The starting design was a 119-residue nanobody set against a largely helical surface of the phage tail assembly chaperone TAC from Eubacteriales.

Target sequence, possibly one domain of the protein: MNKTFQWNGEKFYFSALEAETTRKFIPEATKTAKALEDYEKDVVGVGNLLSADDIIAECKIIDAFLDTILGEGAVEKMFKGYDLGERVAATQKLTHLNNAQVKEYGETASKGLFA

Starting nanobody: ELQLVESGGGLVQAGGSLTVSCAASGFTFDYSAIGWSRQAPGKERELVAAIIFMGLLIYADTVKGRFTISRDNAKNTLYLQMNSLKPEDTAMYYCAKRTTSGNRLYDYWGQGTQVTVSG

Predicted starting complex, target first:
Amino acid sequence: MNKTFQWNGEKFYFSALEAETTRKFIPEATKTAKALEDYEKDVVGVGNLLSADDIIAECKIIDAFLDTILGEGAVEKMFKGYDLGERVAATQKLTHLNNAQVKEYGETASKGLFA
Amino acid sequence: ELQLVESGGGLVQAGGSLTVSCAASGFTFDYSAIGWSRQAPGKERELVAAIIFMGLLIYADTVKGRFTISRDNAKNTLYLQMNSLKPEDTAMYYCAKRTTSGNRLYDYWGQGTQVTVSG
Repeated sequence: MNKTFQWNGEKFYFSALEAETTRKFIPEATKTAKALEDYEKDVVGVGNLLSADDIIAECKIIDAFLDTILGEGAVEKMFKGYDLGERVAATQKLTHLNNAQVKEYGETASKGLFA
Repeated sequence: ELQLVESGGGLVQAGGSLTVSCAASGFTFDYSAIGWSRQAPGKERELVAAIIFMGLLIYADTVKGRFTISRDNAKNTLYLQMNSLKPEDTAMYYCAKRTTSGNRLYDYWGQGTQVTVSG
């Protein structure tokens, strides 16, 4: 089992089967997704392009998720500027690693989803 | 405009396999959940599997290890591969997409596709 997340040459311990990670990952991902959706709807406006300030704001929302999961200071090591596409790609890589380690999650952590 | 159209349901023997598909349109970049729920007669709708956030996979305990959710972004299609099917998997299977507006959550639903497992 690969327990190493890597981005831009930086390595972080990540184990989806540890209790702390299991307790945090889905709730924090759900909260982050909601924050991004709310920002786009409430600040950007549906159908509008992201400004430079909007890109920075969404990067910061994703950064909070990544620092929570990988440890404080992870984002500072991973990224050198505010590139939203890079944050999305790094987060996708992390979710793929999580999926590979656990294979599946129970519905308890996503209670009420599509009910 | 978001549209969800399921297909691929049918009759299959217990222990068999089936793939259902959901043709989706109206979004390209998406942070919110998309997935499959099912409803058997006389029962509440329940989550089967979902892709949330930026690729995180969620499965109901009852389908873990047997079902696989996947998404083909080039075809805008969501799939549910169902293996080792059991009679209790018999249900109408719905594709759904969740979105938020302010503090409210709401879901778009497809019409459903029937899966019937006999034997």

Residues are numbered sequentially along each chain, not by an antibody scheme. In CDR2, binder Phe53 and Met54 lay on a mostly nonpolar target patch that included Ala29, Ile62, Phe65, Val88 and Thr91. CDR1 faced the target's acidic Glu37, Glu40 and Glu58, while framework and CDR residues surrounded target Phe114, a loop residue. All structures and binding effects described here were computed, and none was measured.

## Step 1: S32N and T100N

Binder Ser32 lay against target Glu37 and made a backbone hydrogen bond to it, while Thr100 in CDR3 grazed target Glu37 and Lys41. The double substitution ranked about level with the start and was not kept. Asn100 packed against Lys41, but Asn32 lost the hydrogen bond, so gain and loss may have cancelled.

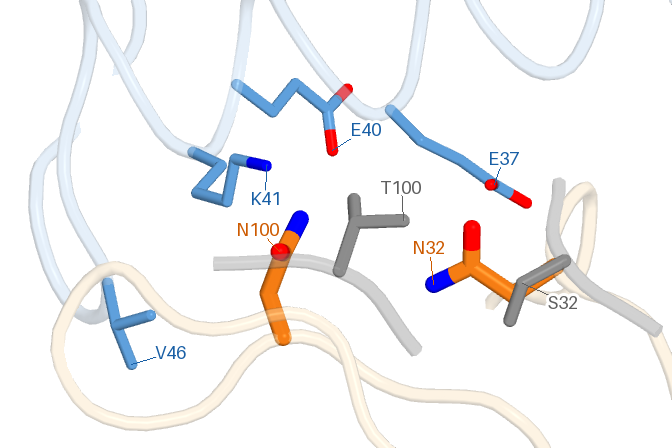
S32N and T100N near target Glu37, Glu40 and Lys41, with the old binder overlaid on the new pose (old side chains gray, new ones orange, target residues blue). In every panel, a dashed line is a polar contact in that particular model; some don't hold up in repeat predictions, and the text doesn't count them.

## Step 2: I34T

Ile34 in CDR1 made only glancing contact with target Phe114. Threonine was predicted to impair binding, and the variant could not be placed reliably on the target. This position usually points into the nanobody core, so a smaller, polar residue may have weakened support for the loops.

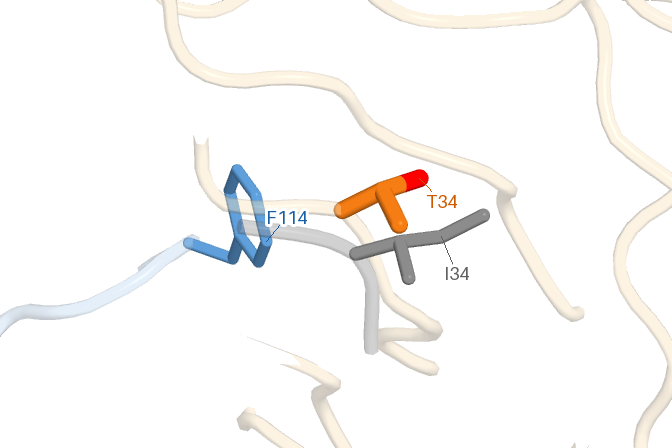
I34T beside target Phe114.

## Step 3: R98Y

Arg98 in CDR3 rested against target Phe114. Tyrosine left predicted binding essentially unchanged and was not retained. It found no lasting partner, the nanobody shifted, and other contacts with target Leu113 and Phe114 disappeared. The contacts did not explain why these losses were tolerated.

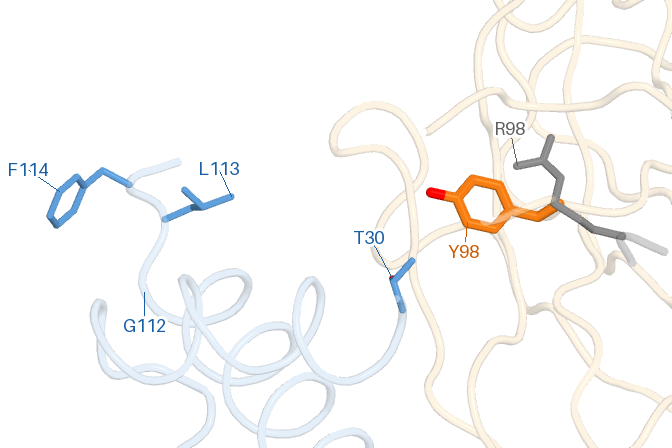
R98Y with target Thr30, Leu113 and Phe114.

## Step 4: D30R and S101D

Neither Asp30 in CDR1 nor Ser101 in CDR3 touched the target consistently. The variant ranked higher and became the current lead. Arg30 formed a salt bridge with target Glu40, whereas Asp101 remained unengaged. Binder Thr28 also gained a hydrogen bond to Glu40, and binder Lys97 a salt bridge to target Glu37. Better charge matching with this acidic surface was a plausible cause, although neither substitution was tested alone.

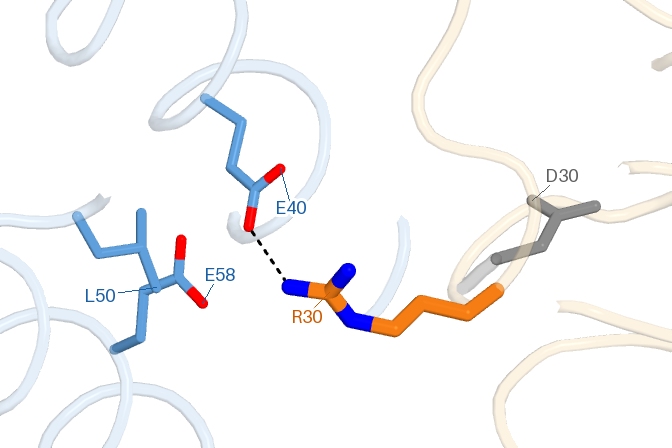
D30R with target Glu40, Leu50 and Glu58.

## Step 5: A33I

In the current lead, binder Ala33 only brushed target Phe114. Isoleucine was predicted to improve binding and was carried forward. It reached target Thr30, Ala33 and Phe114, suggesting that the larger nonpolar side chain filled space between helix and loop.

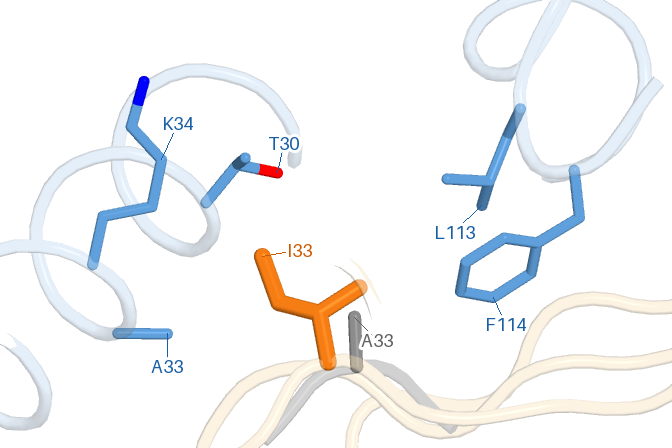
A33I among target Thr30, Ala33 and Phe114.

## Step 6: T28H

Thr28 in CDR1 lay against target Glu40 and hydrogen-bonded to it. The histidine variant ranked far lower. Both interactions persisted, so the contacts offered no explanation for the drop.

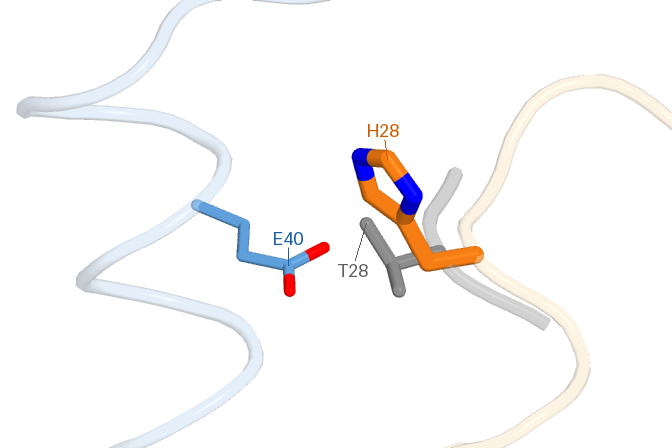
T28H beside target Glu40.

## Step 7: A50G and I52T

In CDR2, Ala50 touched target Phe114 and Ile52 touched target Ala29. Together, the substitutions were computed to be unfavorable. Neither new residue held a contact, and the nanobody moved. Despite some new contacts elsewhere, binder Phe53 left target Ala29 and Phe65, and binder Ser37 lost its hydrogen bond to the Phe114 backbone. Removing nonpolar bulk probably loosened the fit.

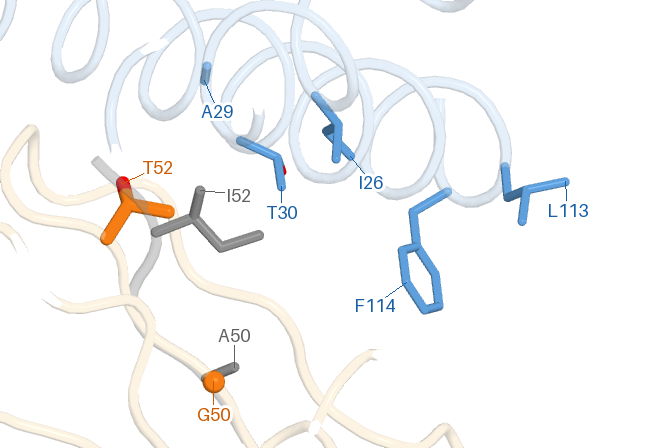
A50G and I52T near target Ile26, Ala29 and Phe114.

## Step 8: I33D and T99S

Binder Ile33 spanned target Thr30, Ala33 and Phe114, while Thr99 in CDR3 had no stable partner. This variant was predicted to bind worse. Asp33 exchanged that packing for a hydrogen bond to Thr30, and Ser99 stayed unengaged. A charge in these rather nonpolar surroundings may have been costly, though T99S could also have contributed.

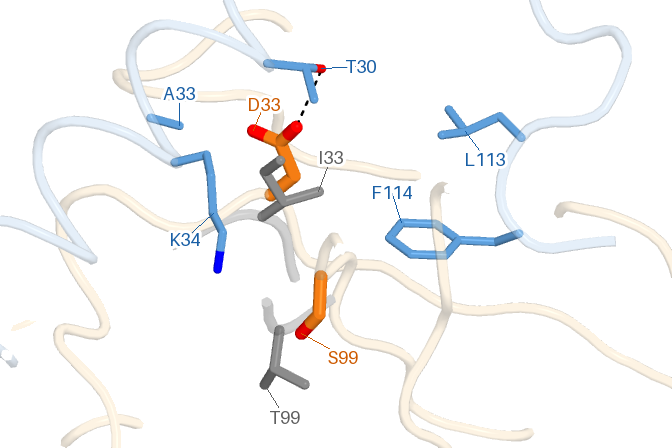
I33D and T99S with target Thr30, Ala33 and Phe114.

## Step 9: I33Q

Binder Ile33, with the same contacts, was next replaced alone. Glutamine ranked lower than the current lead. It touched and hydrogen-bonded to target Thr30 but lost target Ala33 and Phe114. As with aspartate, a polar bond apparently did not make up for lost nonpolar packing.

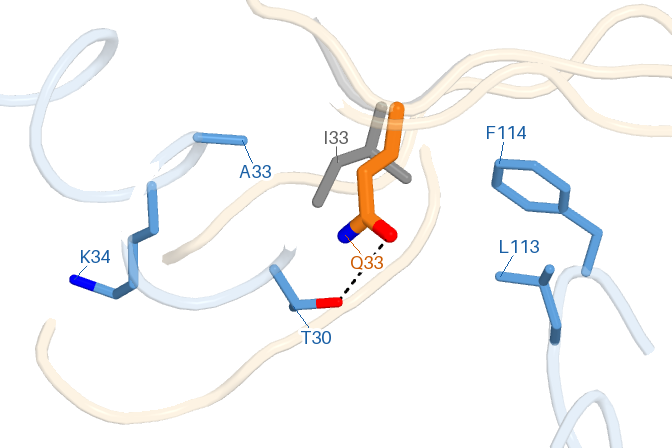
I33Q with target Thr30, Ala33 and Phe114.

## Step 10: F53Y, M54W and I58Q

Binder Phe53 contacted target Ala29, Thr32, Ala33, Leu36, Phe65 and Thr91. Its neighbor Met54 met target Ile62, Val88 and Thr91, and binder Ile58 touched target Ser110. The triple substitution was computed to be strongly unfavorable, and no dependable binding geometry emerged. The larger aromatics may have overcrowded the patch, but the individual effects could not be separated.

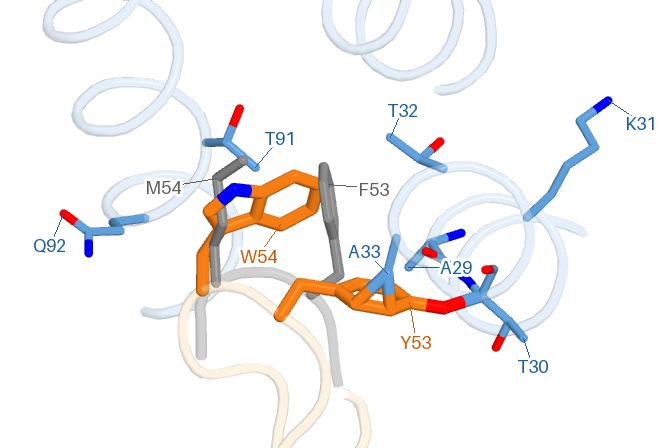
F53Y and M54W near target Ala29, Thr32, Thr91 and Gln92.

## Step 11: F53L

Here only binder Phe53, seated on that nonpolar patch, was changed. The leucine variant was predicted to bind better and became the current lead. Leu53 kept all the ring's partners except target Leu36, and binder Tyr31 gained contact with target Glu37. A smaller, branched side chain may have fitted more comfortably between the helices.

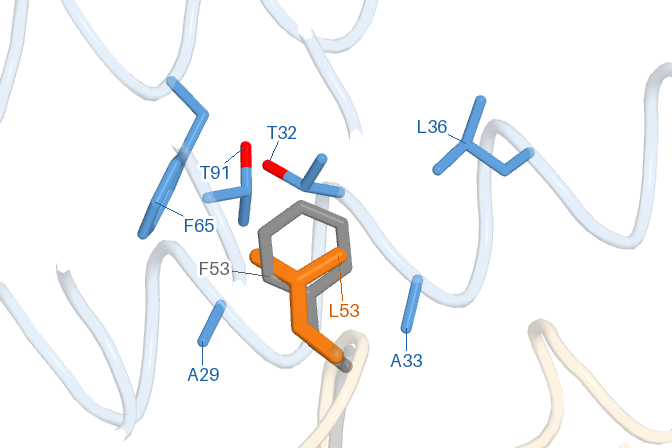
F53L among target Ala29, Leu36, Phe65 and Thr91.

## Step 12: I58L

Binder Ile58 now lay against target Ile26 and Ser110. Leucine ranked about the same and was not adopted. It retained only Ile26, suggesting that this position tolerated some change in nonpolar shape.

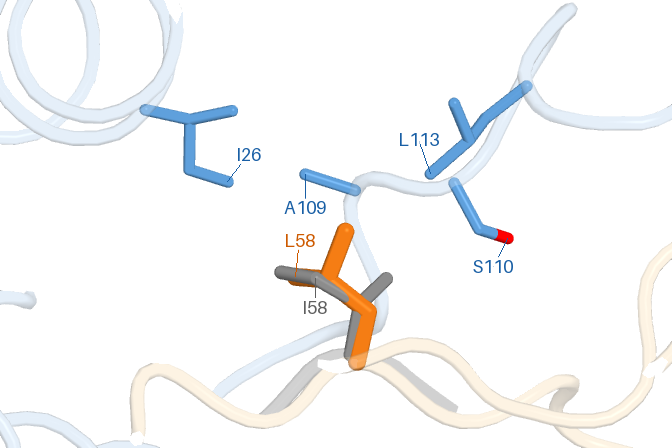
I58L with target Ile26, Ala109 and Ser110.

## Step 13: M54L

Binder Met54 touched target Ile62, Val88 and Thr91, with a backbone hydrogen bond to target Thr95. The substitution was computed to be roughly neutral, so methionine stayed. Leu54 lost Ile62 and the hydrogen bond, but its nonpolar contact with Val88 and Thr91 may have sufficed.

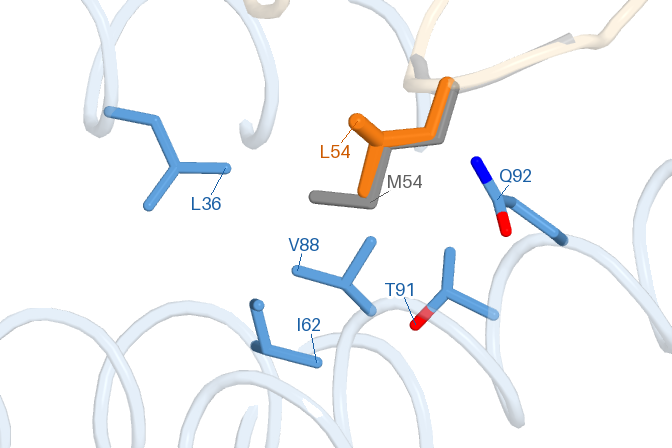
M54L with target Ile62, Val88 and Thr91.

## Step 14: S32A, I58L and R104E

Binder Ser32 by now only skimmed target Glu37, binder Ile58 touched target Ile26 and Ser110, and Arg104 in CDR3 had no regular partner. The combination ranked higher, and all three substitutions were kept. Leu58 moved to target Ala109 and binder Leu47 gained Ser110, while Ala32 remained marginal and Glu104 made no lasting contact. Because I58L alone had been neutral, the gain probably required at least one of the other substitutions.

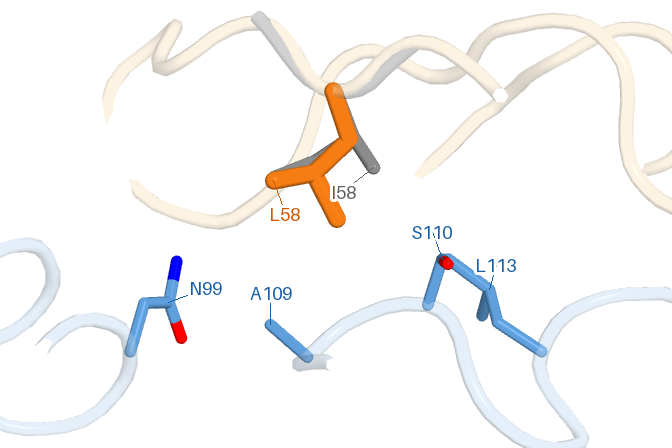
I58L near target Ala109, Ser110 and Leu113, with the old binder overlaid on the new pose.

## Step 15: F27H

Phe27 in CDR1 scarcely reached target Glu37. Histidine was predicted to impair binding severely. It touched target Val46, but binder Thr28, Tyr31 and Ser37 lost their packing against target Glu40, Glu58 and Phe114, respectively. Phenylalanine may have served mainly to hold CDR1 in shape.

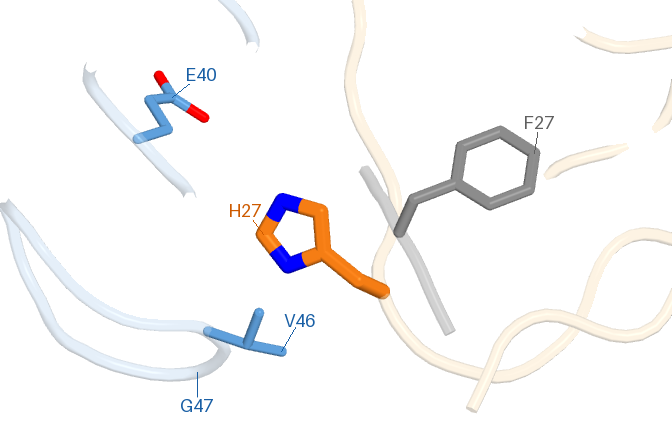
F27H near target Glu40 and Val46, with the old binder overlaid on the new pose.

## Step 16: M54D

Binder Met54 still covered target Ile62, Val88 and Thr91, with its backbone now bonded to target Gln92. The aspartate variant was predicted to bind far worse. Asp54 left those three packing partners to lie against Gln92, and the salt bridge from binder Arg30 to target Glu40 was lost. Binder Asp61 also approached the like-charged target Glu107. Since leucine had been tolerated, position 54 appeared to need nonpolar character more than methionine itself.

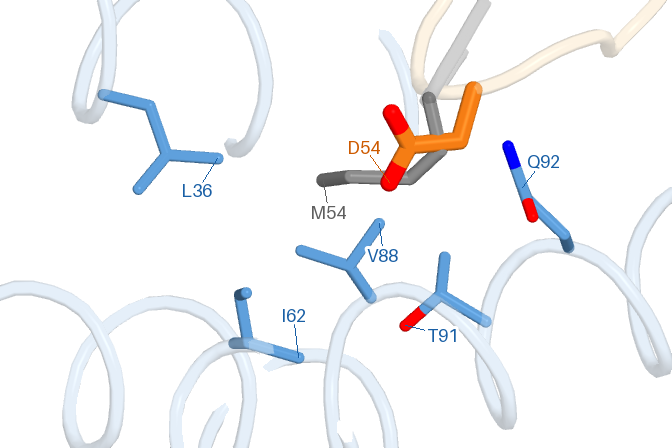
M54D with target Ile62, Val88, Thr91 and Gln92.

## The final design and what the target favors

The best design was the lead from step 14, which ranked far higher than the start and had a confidently predicted interface. It carried D30R, S32A, A33I, F53L, I58L, S101D and R104E.

Final nanobody: ELQLVESGGGLVQAGGSLTVSCAASGFTFRYAIIGWSRQAPGKERELVAAIILMGLLLYADTVKGRFTISRDNAKNTLYLQMNSLKPEDTAMYYCAKRTTDGNELYDYWGQGTQVTVSG

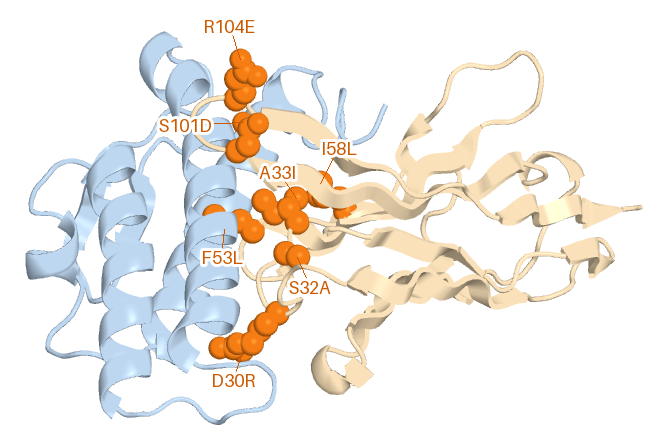
The final complex, with the target pale blue, the binder pale orange and side chains that differ from the start as orange spheres.

The predictions favored a binder that engaged three areas. On the nonpolar patch between the target's helices, they favored medium-sized hydrophobic side chains: leucine at binder position 53 and methionine or leucine at 54, with Ile52 alongside. Around target Phe114, the best design kept an enclosure of binder Leu47, Ala50, Ala96, Arg98, Asp107 and Trp109, with Ser37 bonding to the target backbone. Nearby, isoleucine was preferred at binder position 33. On the acidic surface, the favored arrangement paired binder Arg30 with target Glu40, binder Lys97 with target Glu37, and binder Tyr31 with target Glu58.

The predictions argued against aspartate at binder position 54, polar side chains at 33, and histidine in place of Phe27 or Thr28. They also disfavored trimming positions 50 and 52 together, and combining larger aromatics at 53 and 54 with glutamine at 58.